Q: How does a binder grip a surface where serines, threonines and backbone groups, all of which can hydrogen-bond with water, lie among aromatic rings and positive charges? That is the problem at this site on an archaeal DUF5655 domain-containing protein.

The target sequence is MKFEELWDIIIKDLPETKQFQSLSQTGKFHAKYSGGRIHITTQSSVWTIERSDMRKIWNKALLLDENLRFKHFSYSQENIRSLSFILALMRDFVGQNKME

The starting minibinder, 93 residues long, is MTEAERQKARIIDLAQELVDGNKDQAGHAEYLDLALRAALKLFRAITDPALVDKYDDVYDMAEIAYIDVANPRGPFDRAGMEAQLRPIIAKAQ

Computed backbone of the complex, before any changes:
């Protein structure tokens, strides 16, 4: 699936805040789409994911085998600090739509 | 000593410094940032898939901890941060 298709799925689902588990499943965060950005909230912090960072990661993810796609080490050269949230969101939305 | 062994030792040293308890918010953020940088170098040196998976989980937990320290919603909660860091230190060892 192209990034633009994935992005449209994500932003359609996140006009209301939703809860997600971290990639390692040891923590939780909330995500909401607003103003062209995805806003992340944890119990103690706020963060913002840019569309361009998600696009960069997903375009590399499309070149990877599925078993490597949602691992931080696959993106070690990209130097993206919000990688944990990006990969968790992508895994959840890809998983929700893959069977259908 | 291989580069992977050197970077693992660096991560363990940084994890031990996190339990120091003497750091303020900026000090914890600095140590977490150093640990994340060391983890990226470790990923480049690792060839064992099982070890990569272990340190991938450590990286996930540490990155979220860094964001919680670096961009807090309210006053710095030292006790909460130490409780968040303790499982990370245990998993890294």

A: It has to make up for the water it displaces while fitting the shape of the surface. All structures and binding effects here are computed, not measured, and may be mistaken. Each design is made from, and compared with, the baseline, meaning the best design so far.

Q: Take D to Q at position 60, in the binder's third helix. The aspartate lies against target L23, S24 and H72 and hydrogen-bonds to S24 and S84. Would this be expected to raise or lower binding?

A: Lower it, most likely, and by a lot. The variant has no reliably predicted placement on the target. Glutamine is longer and neutral, so it probably cannot reproduce the fit of a short carboxylate among serine hydroxyls and backbone.

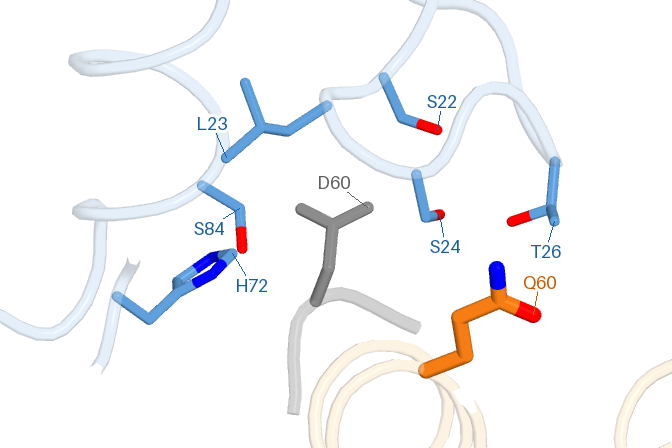
D to Q at position 60 near target S24, H72 and S84, with the old side chain gray, the new one orange and target residues blue. Here and below, any dashes link polar atoms that lie close in one sampled model; some don't hold up in repeat predictions, and the text doesn't count them.

Q: Binder M61 rests on target T26. Would a design with M to Y at position 61 be expected to bind less well than the baseline?

A: Yes, it is predicted to bind far less well. Its contacts are uncertain, but a rigid ring may not fit where flexible methionine does.

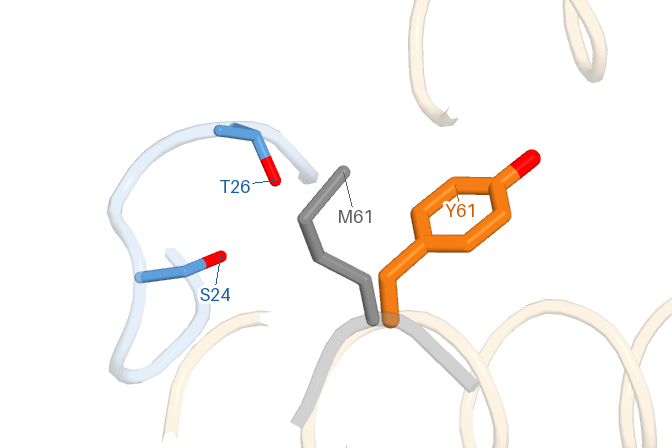
M to Y at position 61, with target S24 and T26.

Q: Binder Y66 lies against target R81. After Y to G at position 66, does predicted binding go down?

A: Yes, predicted binding goes down, and no dependable bound structure emerges. Glycine removes the ring that meets the arginine and also tends to destabilize helices; either could contribute.

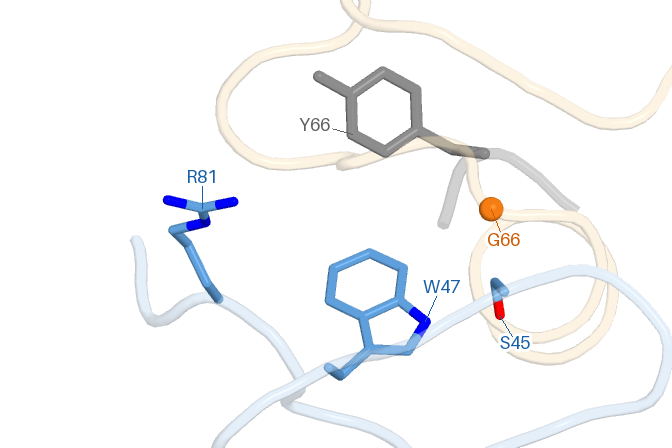
Y to G at position 66, with target S45, W47 and R81.

Q: Is Y to D at position 66, putting an acid in place of that ring beside target R81, predicted to gain or lose affinity?

A: Likely to lose a great deal. A salt bridge is conceivable, but there is no trustworthy model of the complex to support one. The position seems to need the tyrosine's broad surface more than an opposite charge.

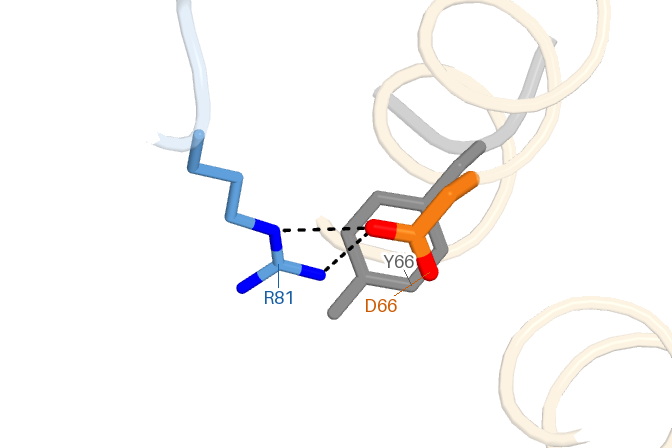
Y to D at position 66, with target R81.

Q: Binder D68 hydrogen-bonds to target T42, S44 and S45. Suppose D to N at position 68 is introduced. What is expected to happen to binding?

A: It would probably weaken sharply, and the binder's placement becomes uncertain. Asparagine is almost the same size, but loses the charge and swaps an acceptor oxygen for a donor group. This cluster of hydroxyls appears to prefer a carboxylate.

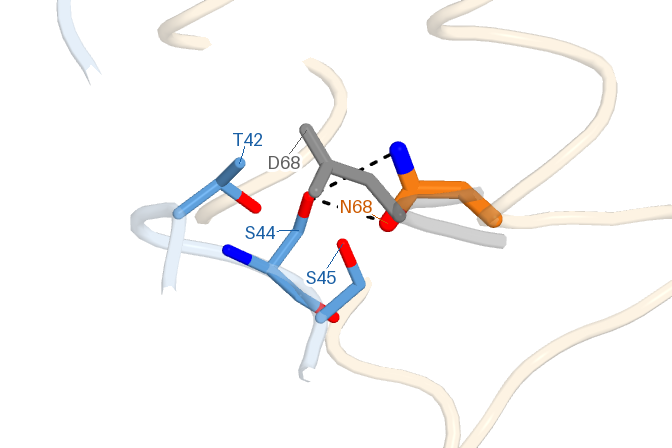
D to N at position 68, with target T42, S44 and S45.

Q: Binder D56 touches target K71 and H72, hydrogen-bonding to the H72 side chain and the backbone of H72 and F73. Is D to S at position 56 predicted to raise or lower binding?

A: Lower it greatly, most likely. No clear bound arrangement is predicted. Serine's single, shorter-reaching hydroxyl presumably cannot serve the histidine and the backbone together.

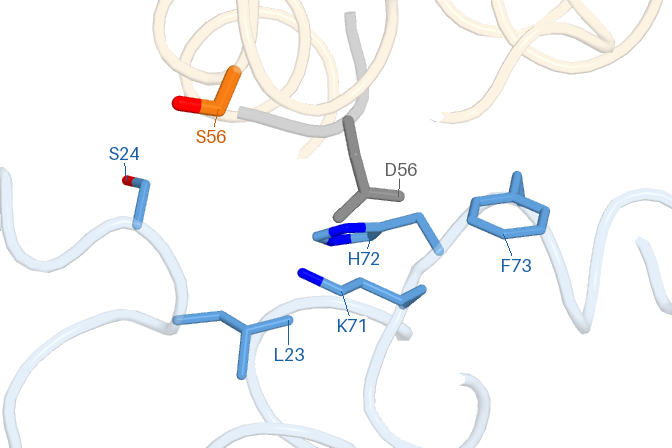
D to S at position 56, with target K71, H72 and F73.

Q: L36, in the binder's second helix, has no consistent contact with the target. Would L to W at position 36 be expected to make it bind less well?

A: Yes, less well in the prediction, which leaves the docking unresolved. The contacts do not explain this, though so large a ring could crowd its neighbours.

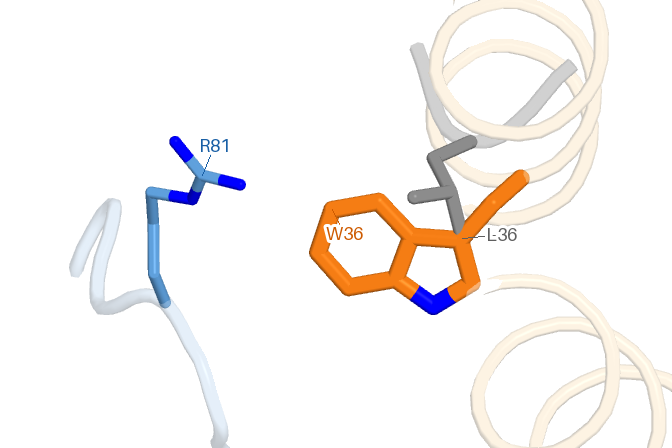
L to W at position 36, with target R81.

Q: Back at the aspartate that bonds to target T42, S44 and S45, does modelled binding fall after D to L at position 68?

A: Yes, it is predicted to fall steeply, with no convincing complex. Leucine's side chain cannot hydrogen-bond, so it may cover those polar groups without replacing their water.

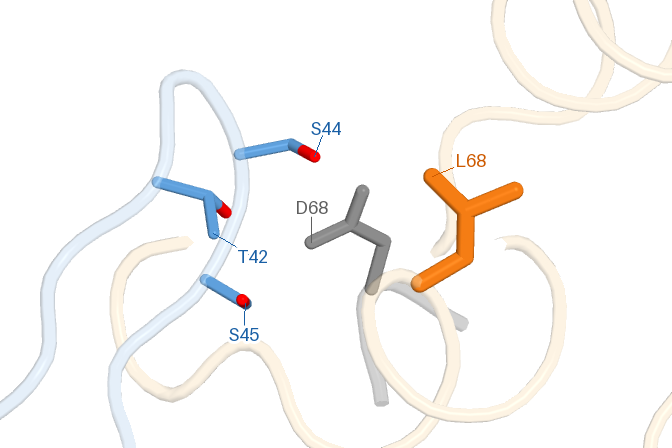
D to L at position 68, with target T42, S44 and S45.

Q: Binder I67 sits against target W47 and F85. Is I to M at position 67 expected to gain or lose affinity?

A: Likely neither; predicted affinity holds about level. Methionine keeps both aromatic contacts and adds target S82. Elsewhere, binder D33 loses its salt bridge to target R81, and binder L40 and E63 lose touch with target S76 and S82, respectively. The aromatic patch seems to accept either hydrophobic chain, and the baseline keeps isoleucine.

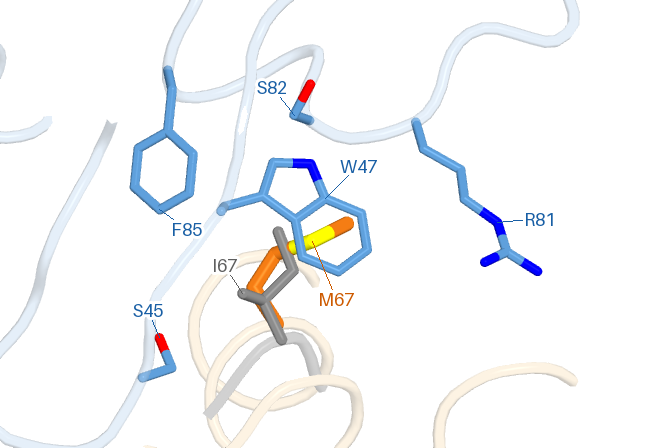
I to M at position 67, with target W47, S82 and F85.

Q: Binder V52, in the third helix, touches target F73. What would happen with V to I at position 52?

A: Binding is predicted to improve greatly. Isoleucine still meets target F73, and binder R44 gains a hydrogen bond to the backbone of target S76. The extra carbon plausibly fills space against the ring and helps the neighbouring helix settle. This design becomes the baseline.

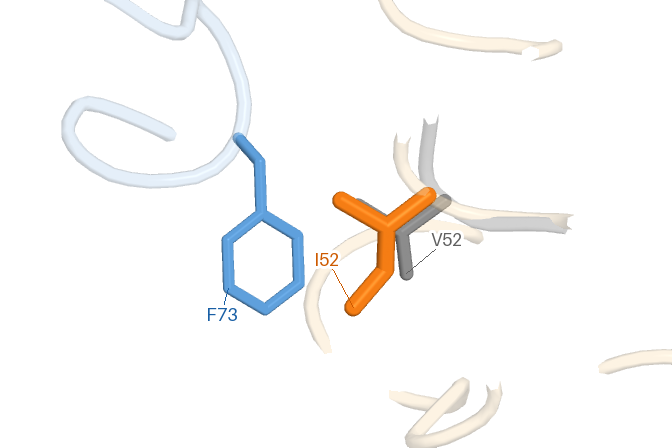
V to I at position 52, with target F73.

Q: Binder loop residue N71 touches target W47 and hydrogen-bonds to the target's V46 backbone through both its side chain and its backbone. Would N to A at position 71 be expected to raise or lower binding?

A: Raise it, the prediction says. Alanine gives up the side-chain bond but keeps the backbone bond and the W47 contact, while binder R44 gains contact with target Q77. Perhaps the amide's bond does not repay the cost of shedding water, and a methyl suits the tryptophan. A71 joins I52 in the baseline.

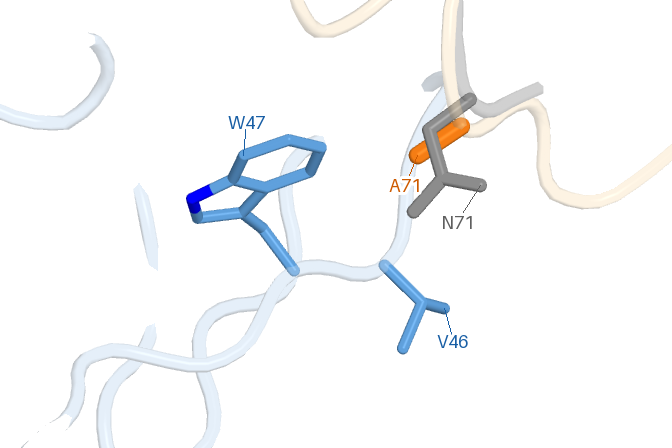
N to A at position 71, with target V46 and W47.

Q: In this baseline, binder D68 bonds to target T42 and S45 and touches S44. Would D to L at position 68 be predicted to give weaker binding here?

A: Yes, far weaker as modelled, again without a settled placement. The gains elsewhere apparently cannot compensate for losing this carboxylate.

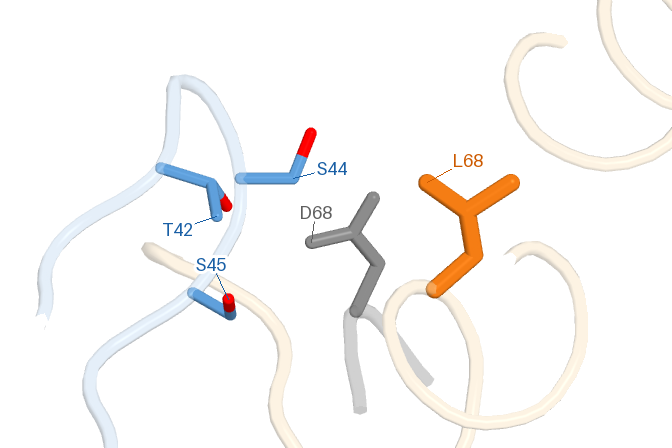
D to L at position 68, overlaid on the baseline beside target T42, S44 and S45.

Q: Binder D33, in the second helix, forms a salt bridge with target R81. Does computed binding drop after D to E at position 33?

A: Yes, a large drop is predicted. Glutamate makes no lasting target contact, and binder L36, L40 and F43 lose their respective contacts with target R81, S76 and H72. The charge is the same, so the added length probably spoils the geometry along this helix.

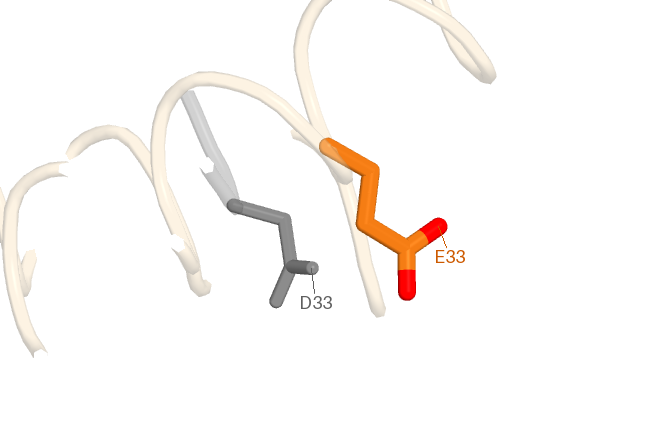
D to E at position 33, with no target residue near enough to be drawn.

Q: Binder R44 bonds to the backbone of target S76 and lies against S76 and Q77. Is R to W at position 44 predicted to gain or lose affinity?

A: Likely to lose heavily. Tryptophan touches target S76 but loses the hydrogen bond and Q77. Binder L36 parts from target R81, and target H72 loses its contact with binder F43 and its bond to the binder's D56 backbone. Binder Y66 does gain a hydrogen bond to target R81, but a stiff ring seems a poor substitute for arginine's long, flexible donor.

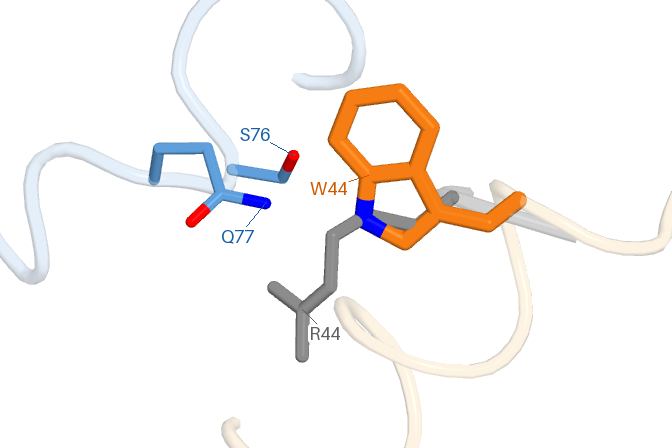
R to W at position 44, with target S76 and Q77.

Q: Binder loop residue R73 runs along target Q43 through V46, bonds to the T42 backbone and pairs backbone to backbone with S44. Suppose the substitution is R to Y at position 73. What happens?

A: Binding is expected to weaken a great deal. The new contacts cannot be placed reliably, but tyrosine may be unable to follow the target's strand and loop and still reach the T42 backbone.

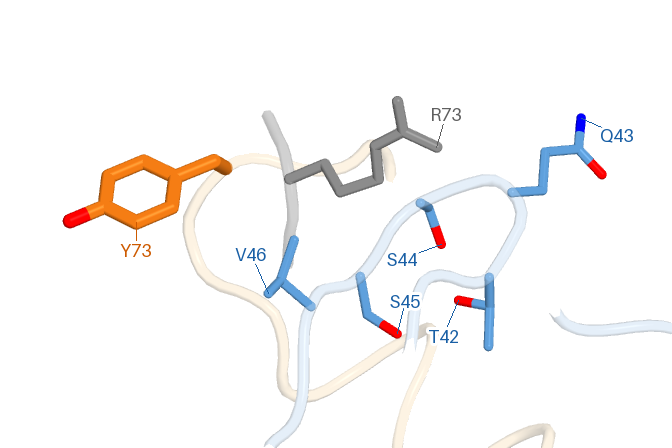
R to Y at position 73, with target T42 through V46.

Q: Consider D to Y at position 56 with P to Y at position 72. The aspartate bonds to target H72 and F73, while the loop proline only grazes target S44 and S45. Would the pair be expected to raise or lower binding?

A: Lower it severely, most likely, with no well-defined complex. Losing the aspartate's bonds is a plausible cause, given the serine result, but replacing proline could also loosen the loop. The two effects cannot be separated.

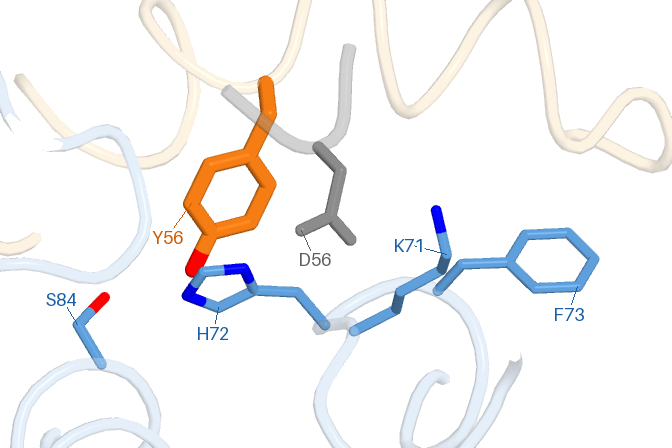
D to Y at position 56, with target K71, H72, F73 and S84.

Q: Another design combines L to N at position 40 and L to E at position 51. Binder L40 touches target S76; L51, in the third helix, has no regular target partner. Would it be expected to bind less well?

A: No, it is predicted to bind better. N40 still touches target S76, and E51 has no consistent contact. Binder F43 now reaches target S76 and binder Y59 hydrogen-bonds to target R81, while binder E63 loses target S82. Asparagine may suit the polar serine, and glutamate may favor an exposed position, but neither can be credited alone. Both enter the baseline.

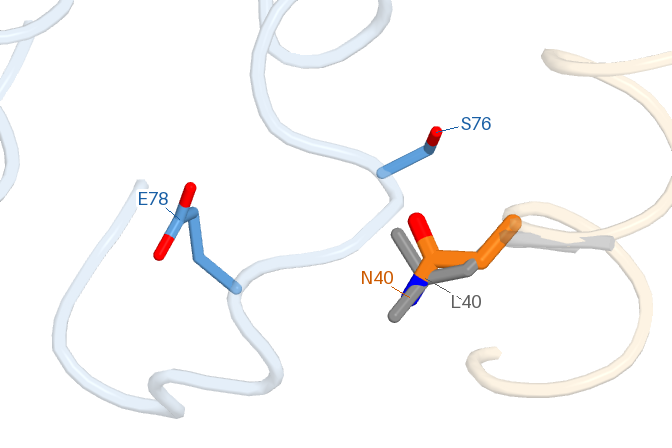
L to N at position 40, with target S76 and E78.

Q: Does predicted binding go down with N to L at position 40 plus R to H at position 73? The asparagine meets target S76, and the arginine bonds to target T42 and S44 while lying along S44 through V46.

A: Yes, computed binding goes down. Leucine still meets target S76. Histidine keeps the backbone pairing with target S44 and touches S45 and V46, but loses the T42 bond and the packing against S44. Its shorter reach may be responsible, although the returning leucine could contribute too.

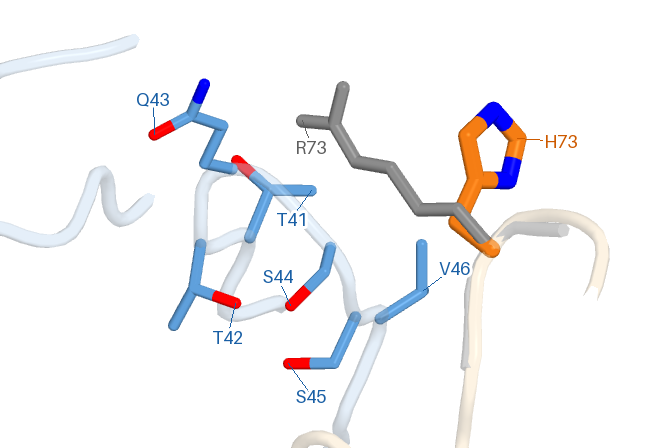
R to H at position 73, with target T41 through V46.

Q: Which design comes out best overall?

A: The one carrying L to N at position 40, L to E at position 51, V to I at position 52 and N to A at position 71. It is predicted to bind far better than the start, with a confidently modelled interface.

Its sequence is MTEAERQKARIIDLAQELVDGNKDQAGHAEYLDLALRAANKLFRAITDPAEIDKYDDVYDMAEIAYIDVAAPRGPFDRAGMEAQLRPIIAKAQ

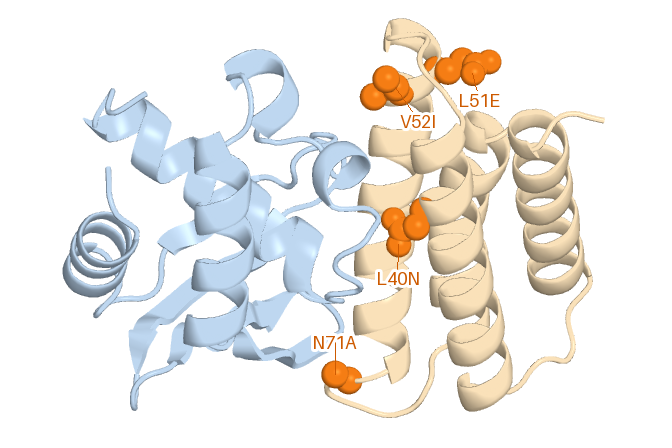
The whole final complex, with the target pale blue, the binder pale orange and the side chains that differ from the start as orange spheres.

Q: What does this target want from a binder?

A: The predictions favor short carboxylates at binder positions 56, 60 and 68, facing the target's hydroxyls, histidine and backbone, and another at 33, facing target R81. Around these they favor fitted packing: isoleucine at 52 on target F73, methionine at 61 on target T26, tyrosine at 66 on target R81, and isoleucine or methionine at 67 on target W47 and F85. They also favor arginines at 44 and 73 that reach the target's backbone, a small alanine at 71, and the polar pair N40 and E51 taken together.

They argue against lengthening or neutralizing those aspartates, stripping the ring from 66, or introducing bulky aromatics at 36, 44, 61 or 73.